# Side-chain swaps in a minibinder against DinB

The starting design was a helical minibinder of 75 residues, modelled with its first two helices and their connecting loop against the damage-inducible protein DinB from the Terrabacteria group.

Target sequence: MAASSSAAALSCKHRPVGTPALDHVLRHNVWATTTLLDFCRRLDPSTLEATAAGTYGTLGGTLQHLVGAEQWYVKLLTGELIGAPIRRTEHHSLNELSTIAAATGSRILAVAARDDAVRVIQTNERRSSTVGVVLAQLVHHGNEHRTQVTTILGANGIEPPPVSAWGYGRATGISETEE

Starting binder: MSTDELLDELVDFIIDYKTYGDEQYEFQIEDLLDKLVNYYGKDELWKLLEDAVKKRGVNIDKVYDYVDRVLERIR

In silico complex, binder last:
Amino acid sequence: MAASSSAAALSCKHRPVGTPALDHVLRHNVWATTTLLDFCRRLDPSTLEATAAGTYGTLGGTLQHLVGAEQWYVKLLTGELIGAPIRRTEHHSLNELSTIAAATGSRILAVAARDDAVRVIQTNERRSSTVGVVLAQLVHHGNEHRTQVTTILGANGIEPPPVSAWGYGRATGISETEE
Amino acid sequence: MSTDELLDELVDFIIDYKTYGDEQYEFQIEDLLDKLVNYYGKDELWKLLEDAVKKRGVNIDKVYDYVDRVLERIR
Repeated sequence: MAASSSAAALSCKHRPVGTPALDHVLRHNVWATTTLLDFCRRLDPSTLEATAAGTYGTLGGTLQHLVGAEQWYVKLLTGELIGAPIRRTEHHSLNELSTIAAATGSRILAVAARDDAVRVIQTNERRSSTVGVVLAQLVHHGNEHRTQVTTILGANGIEPPPVSAWGYGRATGISETEE
Repeated sequence: MSTDELLDELVDFIIDYKTYGDEQYEFQIEDLLDKLVNYYGKDELWKLLEDAVKKRGVNIDKVYDYVDRVLERIR
């Protein structure tokens, strides 16, 4: 009767603001990186030394660079380094990289949900940027280096898994898929 | 973190800057150069850097101009 209609009207008439588009972008970013890491973990370890023309590093080096950059972006955003520092001259297993990428992905989502995009952050002692710019940078950086990863895989005869936004939508159940 | 560890980290970022060209490495290189100049001074730091890079067997000629410009701005 009428007593529940006020509560129901508030719930029913005020649709929750849907997931912001940026949230899907950031969720795709971590999903795509962990999907590639999981895929590469199943390859012969020697494949991590593979290269391709038009890319800058080995498959393994590019994956470490990608995850290491996200560690640093989170440190800029929050002041906290998540996971052991990733060093170019040290071995970091793909399992370790995957664990770090999941943790940085979770923290990036929390920042995006709670922080003001125009908040100024120091990028070093002399220069600054904003939360919004750093979030944009990590997305573009991620896509760039994942493309290098899939390029290296393809040049070496290995078909990479689909890591597009369409694949993200299917894998997470956010979009309709044919069964 | 020891100054030897900071120097190793600086060399890592310089090599990564040469490899990937990402402006983010400039931010990290600048911070480390600031710290290490305070400890060693410019001339000694430059010698230590050149020796460390040479020990790694890496050619960073294109990055040297950038590093030199940062060092000129410090102090």

Binder helix 1 ran from target Arg87 and Arg88 to a pocket lined by Tyr56, His65 and His145. The connecting loop reached target His141, while helix 2 crossed target Trp72 and followed the target loop from Thr123 to Arg127. All structures and effects described here are computed predictions, untested at the bench.

## 1. Glu30 to Asp

Binder Glu30, on helix 2, hydrogen-bonded to target Asn124 and formed a salt bridge with Arg127. Shortening it to Asp was predicted to weaken binding greatly. No reliable bound arrangement emerged. Asp keeps the charge but is one carbon shorter, so reach probably matters here.

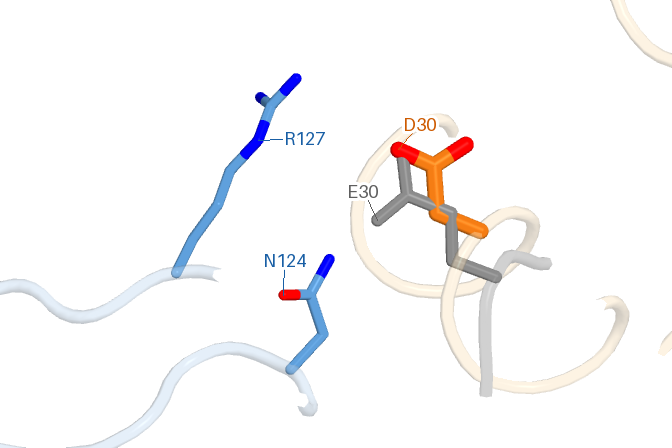
Glu30 to Asp beside target Asn124 and Arg127, with the old side chain gray, the new one orange and target residues blue. Only one of the repeated predictions is pictured each time, with dashes for its possible hydrogen bonds; some don't hold up in repeat predictions, and the text doesn't count them.

## 2. Tyr20 to Trp, Asp22 to Leu, Gln24 to Asn

Binder Tyr20 occupied the pocket and hydrogen-bonded to the backbone of target Gly61. Binder Asp22 bonded to target His141, and binder Gln24 met target Trp72 and Tyr73. With all three swapped, the variant badly underperformed the start in silico and could not be placed with confidence. Leu may have removed a useful polar contact, though no swap was isolated.

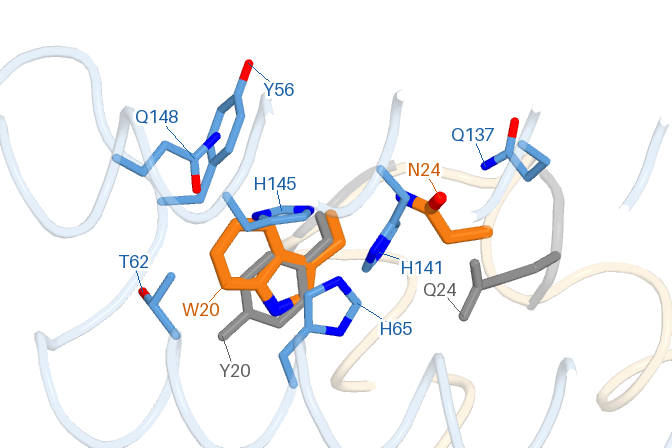
Tyr20 to Trp and Gln24 to Asn, overlaid on the earlier pose near target Tyr56, His65, His141 and His145.

## 3. Glu9 to Tyr, Asp12 to Trp, Thr19 to Ile, Tyr20 to Arg

On binder helix 1, Glu9 grazed target Arg87, Asp12 formed a salt bridge with it, Thr19 leaned on target Tyr56, and Tyr20 sat in the pocket. The modelled interaction became far weaker than at the start, leaving no trustworthy contacts. Losing the salt bridge or putting a positive charge among the pocket's rings could each be responsible.

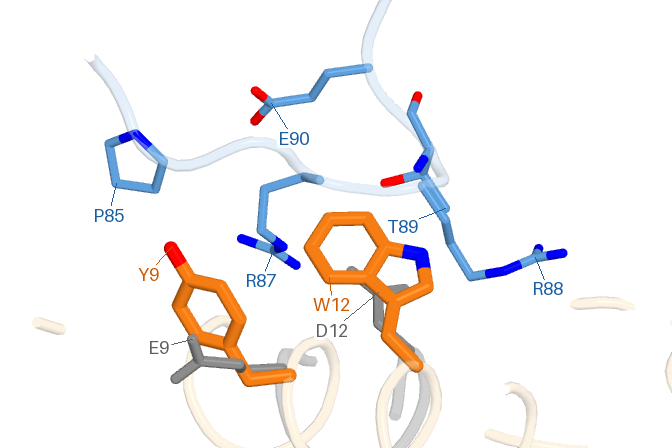
Asp12 to Trp and Glu9 to Tyr, overlaid on the earlier pose near target Pro85, Arg87 and Arg88.

## 4. Glu30 to Lys, Asp31 to Glu

Both binder acids faced the target loop, Glu30 engaging its Asn124 and Arg127, and Asp31 its Asn124 and the Glu125 backbone. This variant was a much poorer predicted binder than the start, and its placement was uncertain. Lys would plausibly repel target Arg127, although the longer acid at binder position 31 may have contributed.

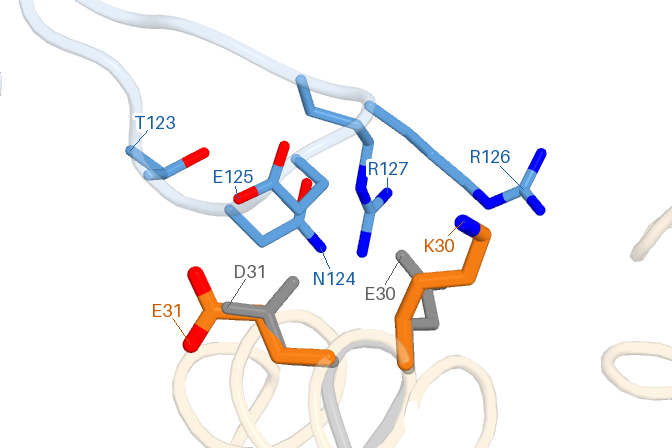
Glu30 to Lys and Asp31 to Glu, overlaid on the earlier pose along target Thr123 to Arg127.

## 5. Asp31 to Leu

Binder Asp31, which lay against target Asn124 and hydrogen-bonded to the Glu125 backbone, was swapped alone. Leu was predicted to be very harmful, so the start remained the running best. The complex was poorly defined. A hydrocarbon side chain cannot make that hydrogen bond, and this spot seems to suit a short polar group.

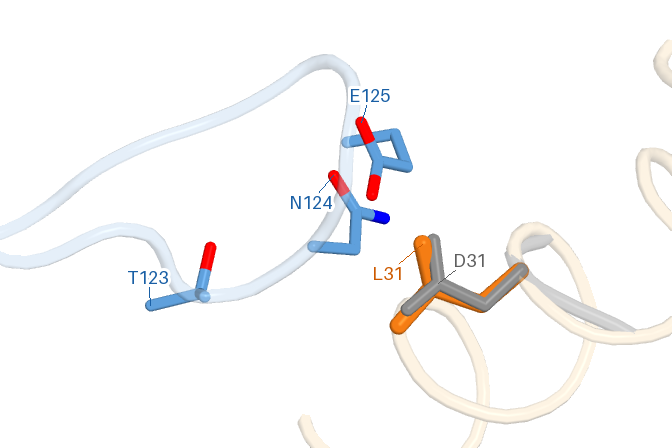
Asp31 to Leu, overlaid on the earlier pose beside target Thr123, Asn124 and Glu125.

## 6. Glu9 to Tyr, Phe27 to Ile

Binder Glu9 only brushed target Arg87, whereas binder Phe27, on helix 2, nestled among target Trp72, Thr123, Asn124 and Arg127. Together the swaps were predicted to strengthen binding, and the variant became the running best.

Tyr9 rested on target Pro85 and Arg87. Ile27 kept the loop contacts, including a backbone hydrogen bond to target Asn124, but left Trp72, which binder Phe13 now touched. Binder Asp22 switched from target His141 to Gln137, binder Tyr20 lost its bond to target Gly61, and binder Asp31 eased off target Asn124. The gain may reflect the broad Tyr ring, the fit of the smaller Ile, or both.

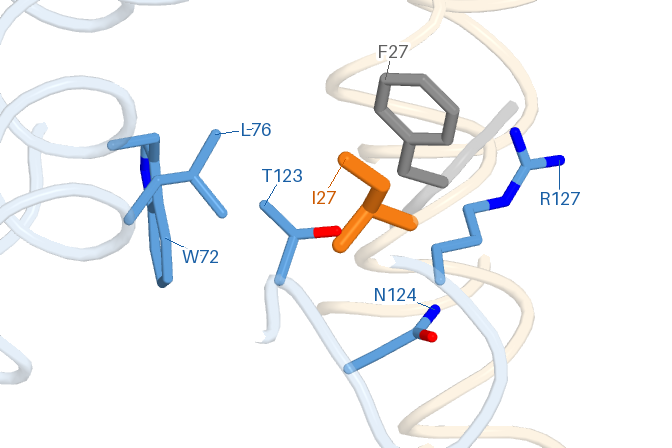
Phe27 to Ile among target Trp72, Thr123, Asn124 and Arg127.

## 7. Asp22 to Glu

In the binder's connecting loop, Asp22 hydrogen-bonded to target Gln137. The Glu variant outperformed the running best in silico and replaced it. Glu22 bonded to target His65, His141 and His145, suggesting that the extra carbon carried the carboxylate into the histidine cluster. This apparently outweighed the nearby negative charge of target Glu144 and the lost contact between binder Thr19 and target Tyr56.

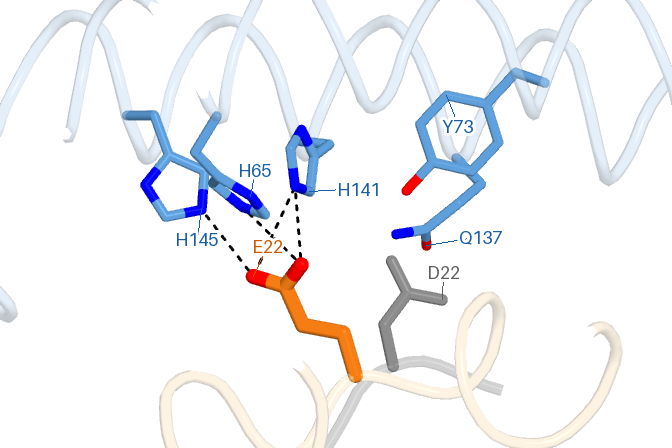
Asp22 to Glu with target His65, Gln137, His141 and His145.

## 8. Ile14 to Ala

Binder Ile14, on helix 1, had no lasting contact with the target. Trimming it left predicted binding essentially unchanged, and the swap was not kept. Ala made no lasting contact either, which probably explains the indifference.

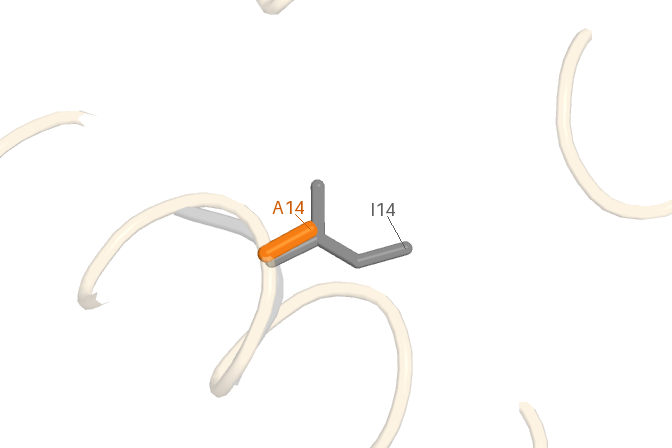
Ile14 to Ala, with no target residue near enough to draw.

## 9. Tyr9 to Phe, Glu22 to Ser, Glu30 to Gln

Binder Tyr9 lay on target Pro85 and Arg87, binder Glu22 held the target histidines, and binder Glu30 linked target Asn124 and Arg127. Against the running best, the modelled interaction weakened sharply. No dependable complex was found. Ser is short and Gln uncharged, so losing the acids is a likelier cause than losing the Tyr hydroxyl.

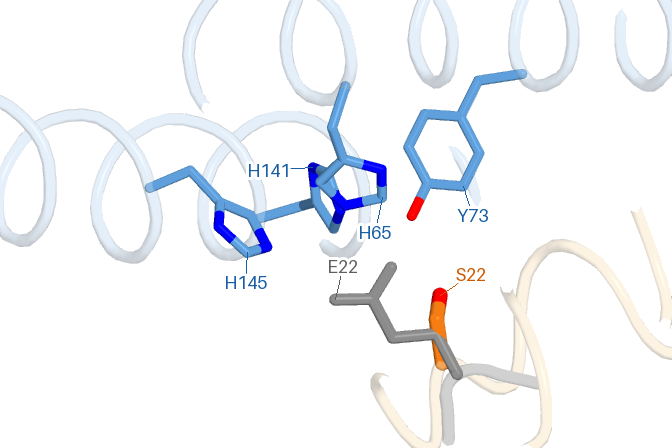
Glu22 to Ser, overlaid on the earlier pose near target His65, His141 and His145.

## 10. Asp12 to Ser, Glu23 to Trp, Tyr25 to His, Arg56 to Phe

Binder Asp12 and Glu23 formed salt bridges with target Arg87 and Arg127, respectively. Binder Tyr25 touched and hydrogen-bonded to target His65, while Arg56, on binder helix 3, sat near the like-charged target Arg87. The result was a far poorer predicted binder than the running best, with no clear docking position. Any relief from repulsion was perhaps outweighed by the lost salt bridges or the smaller ring at position 25.

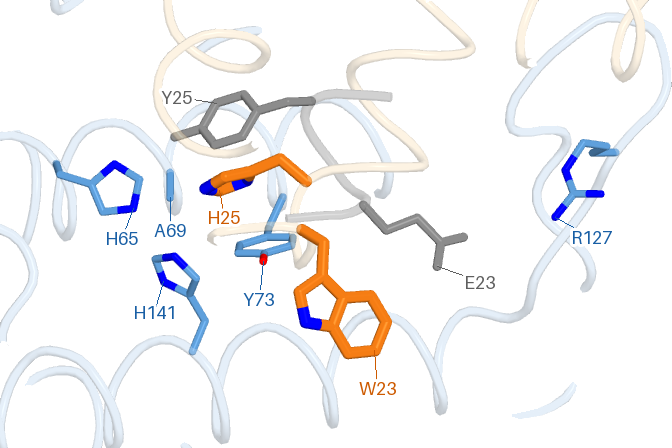
Tyr25 to His and Glu23 to Trp near target His65, Tyr73 and Arg127.

## 11. Tyr20 to Trp, Gln28 to Arg, Ala52 to Met

Binder Tyr20 touched target Tyr56, His65 and His145, binder Gln28 lay on target Trp72, and Ala52 on binder helix 3 had no regular target partner. The combination was predicted to be helpful and became the running best.

Trp20 kept the pocket contacts and added target Gly61 and Thr62. Arg28 stayed on target Trp72, and Met52 remained off the interface. Binder Gln24 and Ile27 took over from Phe13 against target Trp72, binder Asp31 regained target Asn124, and binder Tyr9 left target Pro85. The larger ring may fill the pocket better, but cannot be credited alone. Its acceptance here points to the other swaps as the trouble in variant 2.

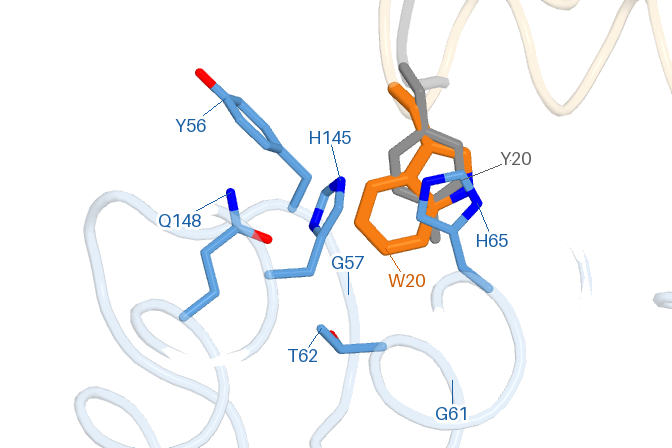
Tyr20 to Trp among target Tyr56, Gly61, Thr62, His65 and His145.

## 12. Phe13 to Tyr, Ile15 to Val, Asp68 to Ser, Ile74 to Leu

Binder Ile15, on helix 1, touched target Arg88, and Ile74, in the binder's tail, touched target Arg126. Binder Phe13 and Asp68 had no persistent target partners. The modelled interaction grew stronger, and all four swaps joined the running best. Val15 and Leu74 kept the same neighbours, and Tyr13 and Ser68 gained none, so the contacts do not explain the improvement.

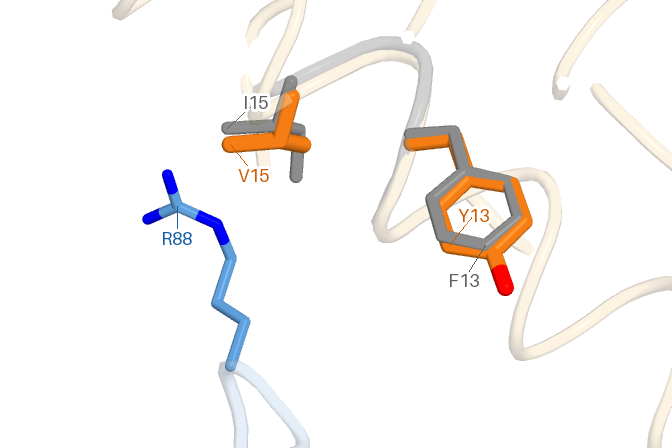
Ile15 to Val and Phe13 to Tyr, shown with target Arg88.

## 13. Glu22 to Lys, Asp34 to Ala

Binder Glu22 bonded to the target histidines, and Asp34, on binder helix 2, formed a salt bridge with target Arg126. Replacing both was predicted to weaken binding severely relative to the running best. The binder found no convincing position, plausibly because Lys cannot accept hydrogen bonds as a carboxylate does and Ala cannot pair with arginine.

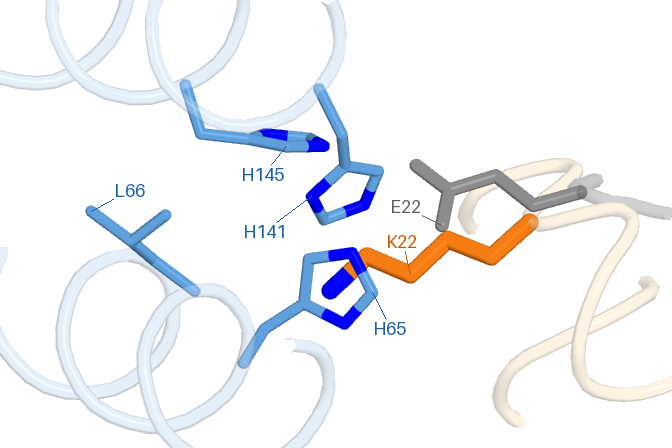
Glu22 to Lys, overlaid on the earlier pose near target His65, His141 and His145.

## 14. Asp12 to Tyr, Gln24 to Trp, Glu30 to Lys, Asp34 to Gln

Binder Asp12, Glu30 and Asp34 paired with target Arg87, Arg127 and Arg126, respectively, and binder Gln24 rested on target Trp72. In silico, this variant underperformed the running best by a wide margin. Its contacts could not be read reliably. Depriving the arginines of those acids is a likely cause, though the bulky Trp may also have interfered.

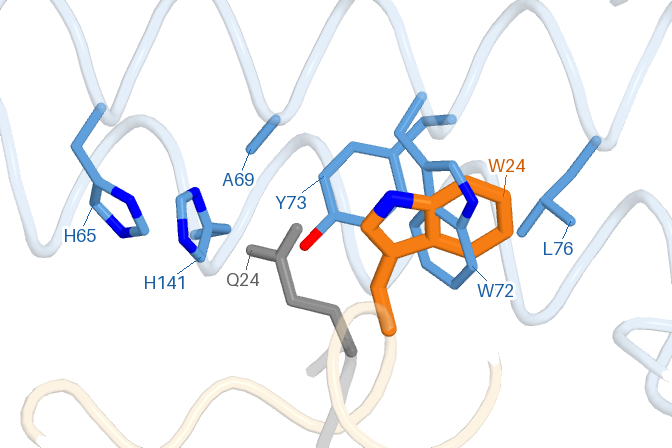
Gln24 to Trp, overlaid on the earlier pose near target His65, Trp72 and Tyr73.

## 15. Ile29 to Ala

Binder Ile29, on helix 2, made no sustained contact with the target. The swap was predicted to be highly harmful, and the running best stood. Ala29 also stayed off the interface, and the only new feature was binder Arg73 approaching the like-charged target Arg127. The contacts explain little, but Ile29 may brace the binder's own fold.

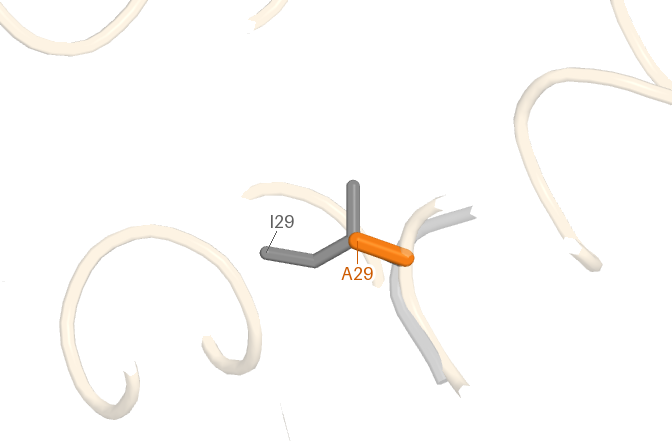
Ile29 to Ala, with no target residue close enough to show.

## The final design

Variant 12 was the best overall, and a far better predicted binder than the start. It carried the swaps from variants 6, 7, 11 and 12.

Final binder: MSTDELLDYLVDYIVDYKTWGEEQYEIRIEDLLDKLVNYYGKDELWKLLEDMVKKRGVNIDKVYDYVSRVLERLR

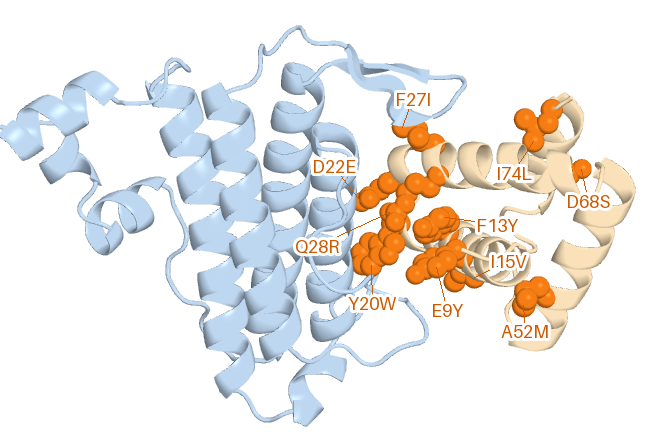
The final complex, with the target pale blue, the binder pale orange and side chains that differ from the start as orange spheres.

## What this target wants from a binder

The predictions favor Glu at binder position 22, long enough to reach the target histidines, flanked by aromatic rings at 20 and 25. Around target Trp72, the best design placed Gln24, Ile27 and Arg28, though none was tested alone. Binder acids met the target's arginines: positions 8 and 12 for Arg87, 16 for Arg88, 34 for Arg126, and 23, 26 and 30 for Arg127.

Single swaps argue against shortening binder Glu30, making Asp31 hydrophobic or trimming Ile29, even though the last lies off the interface. Combined swaps suggest, less directly, that removing or reversing the interface's negative charges costs predicted binding.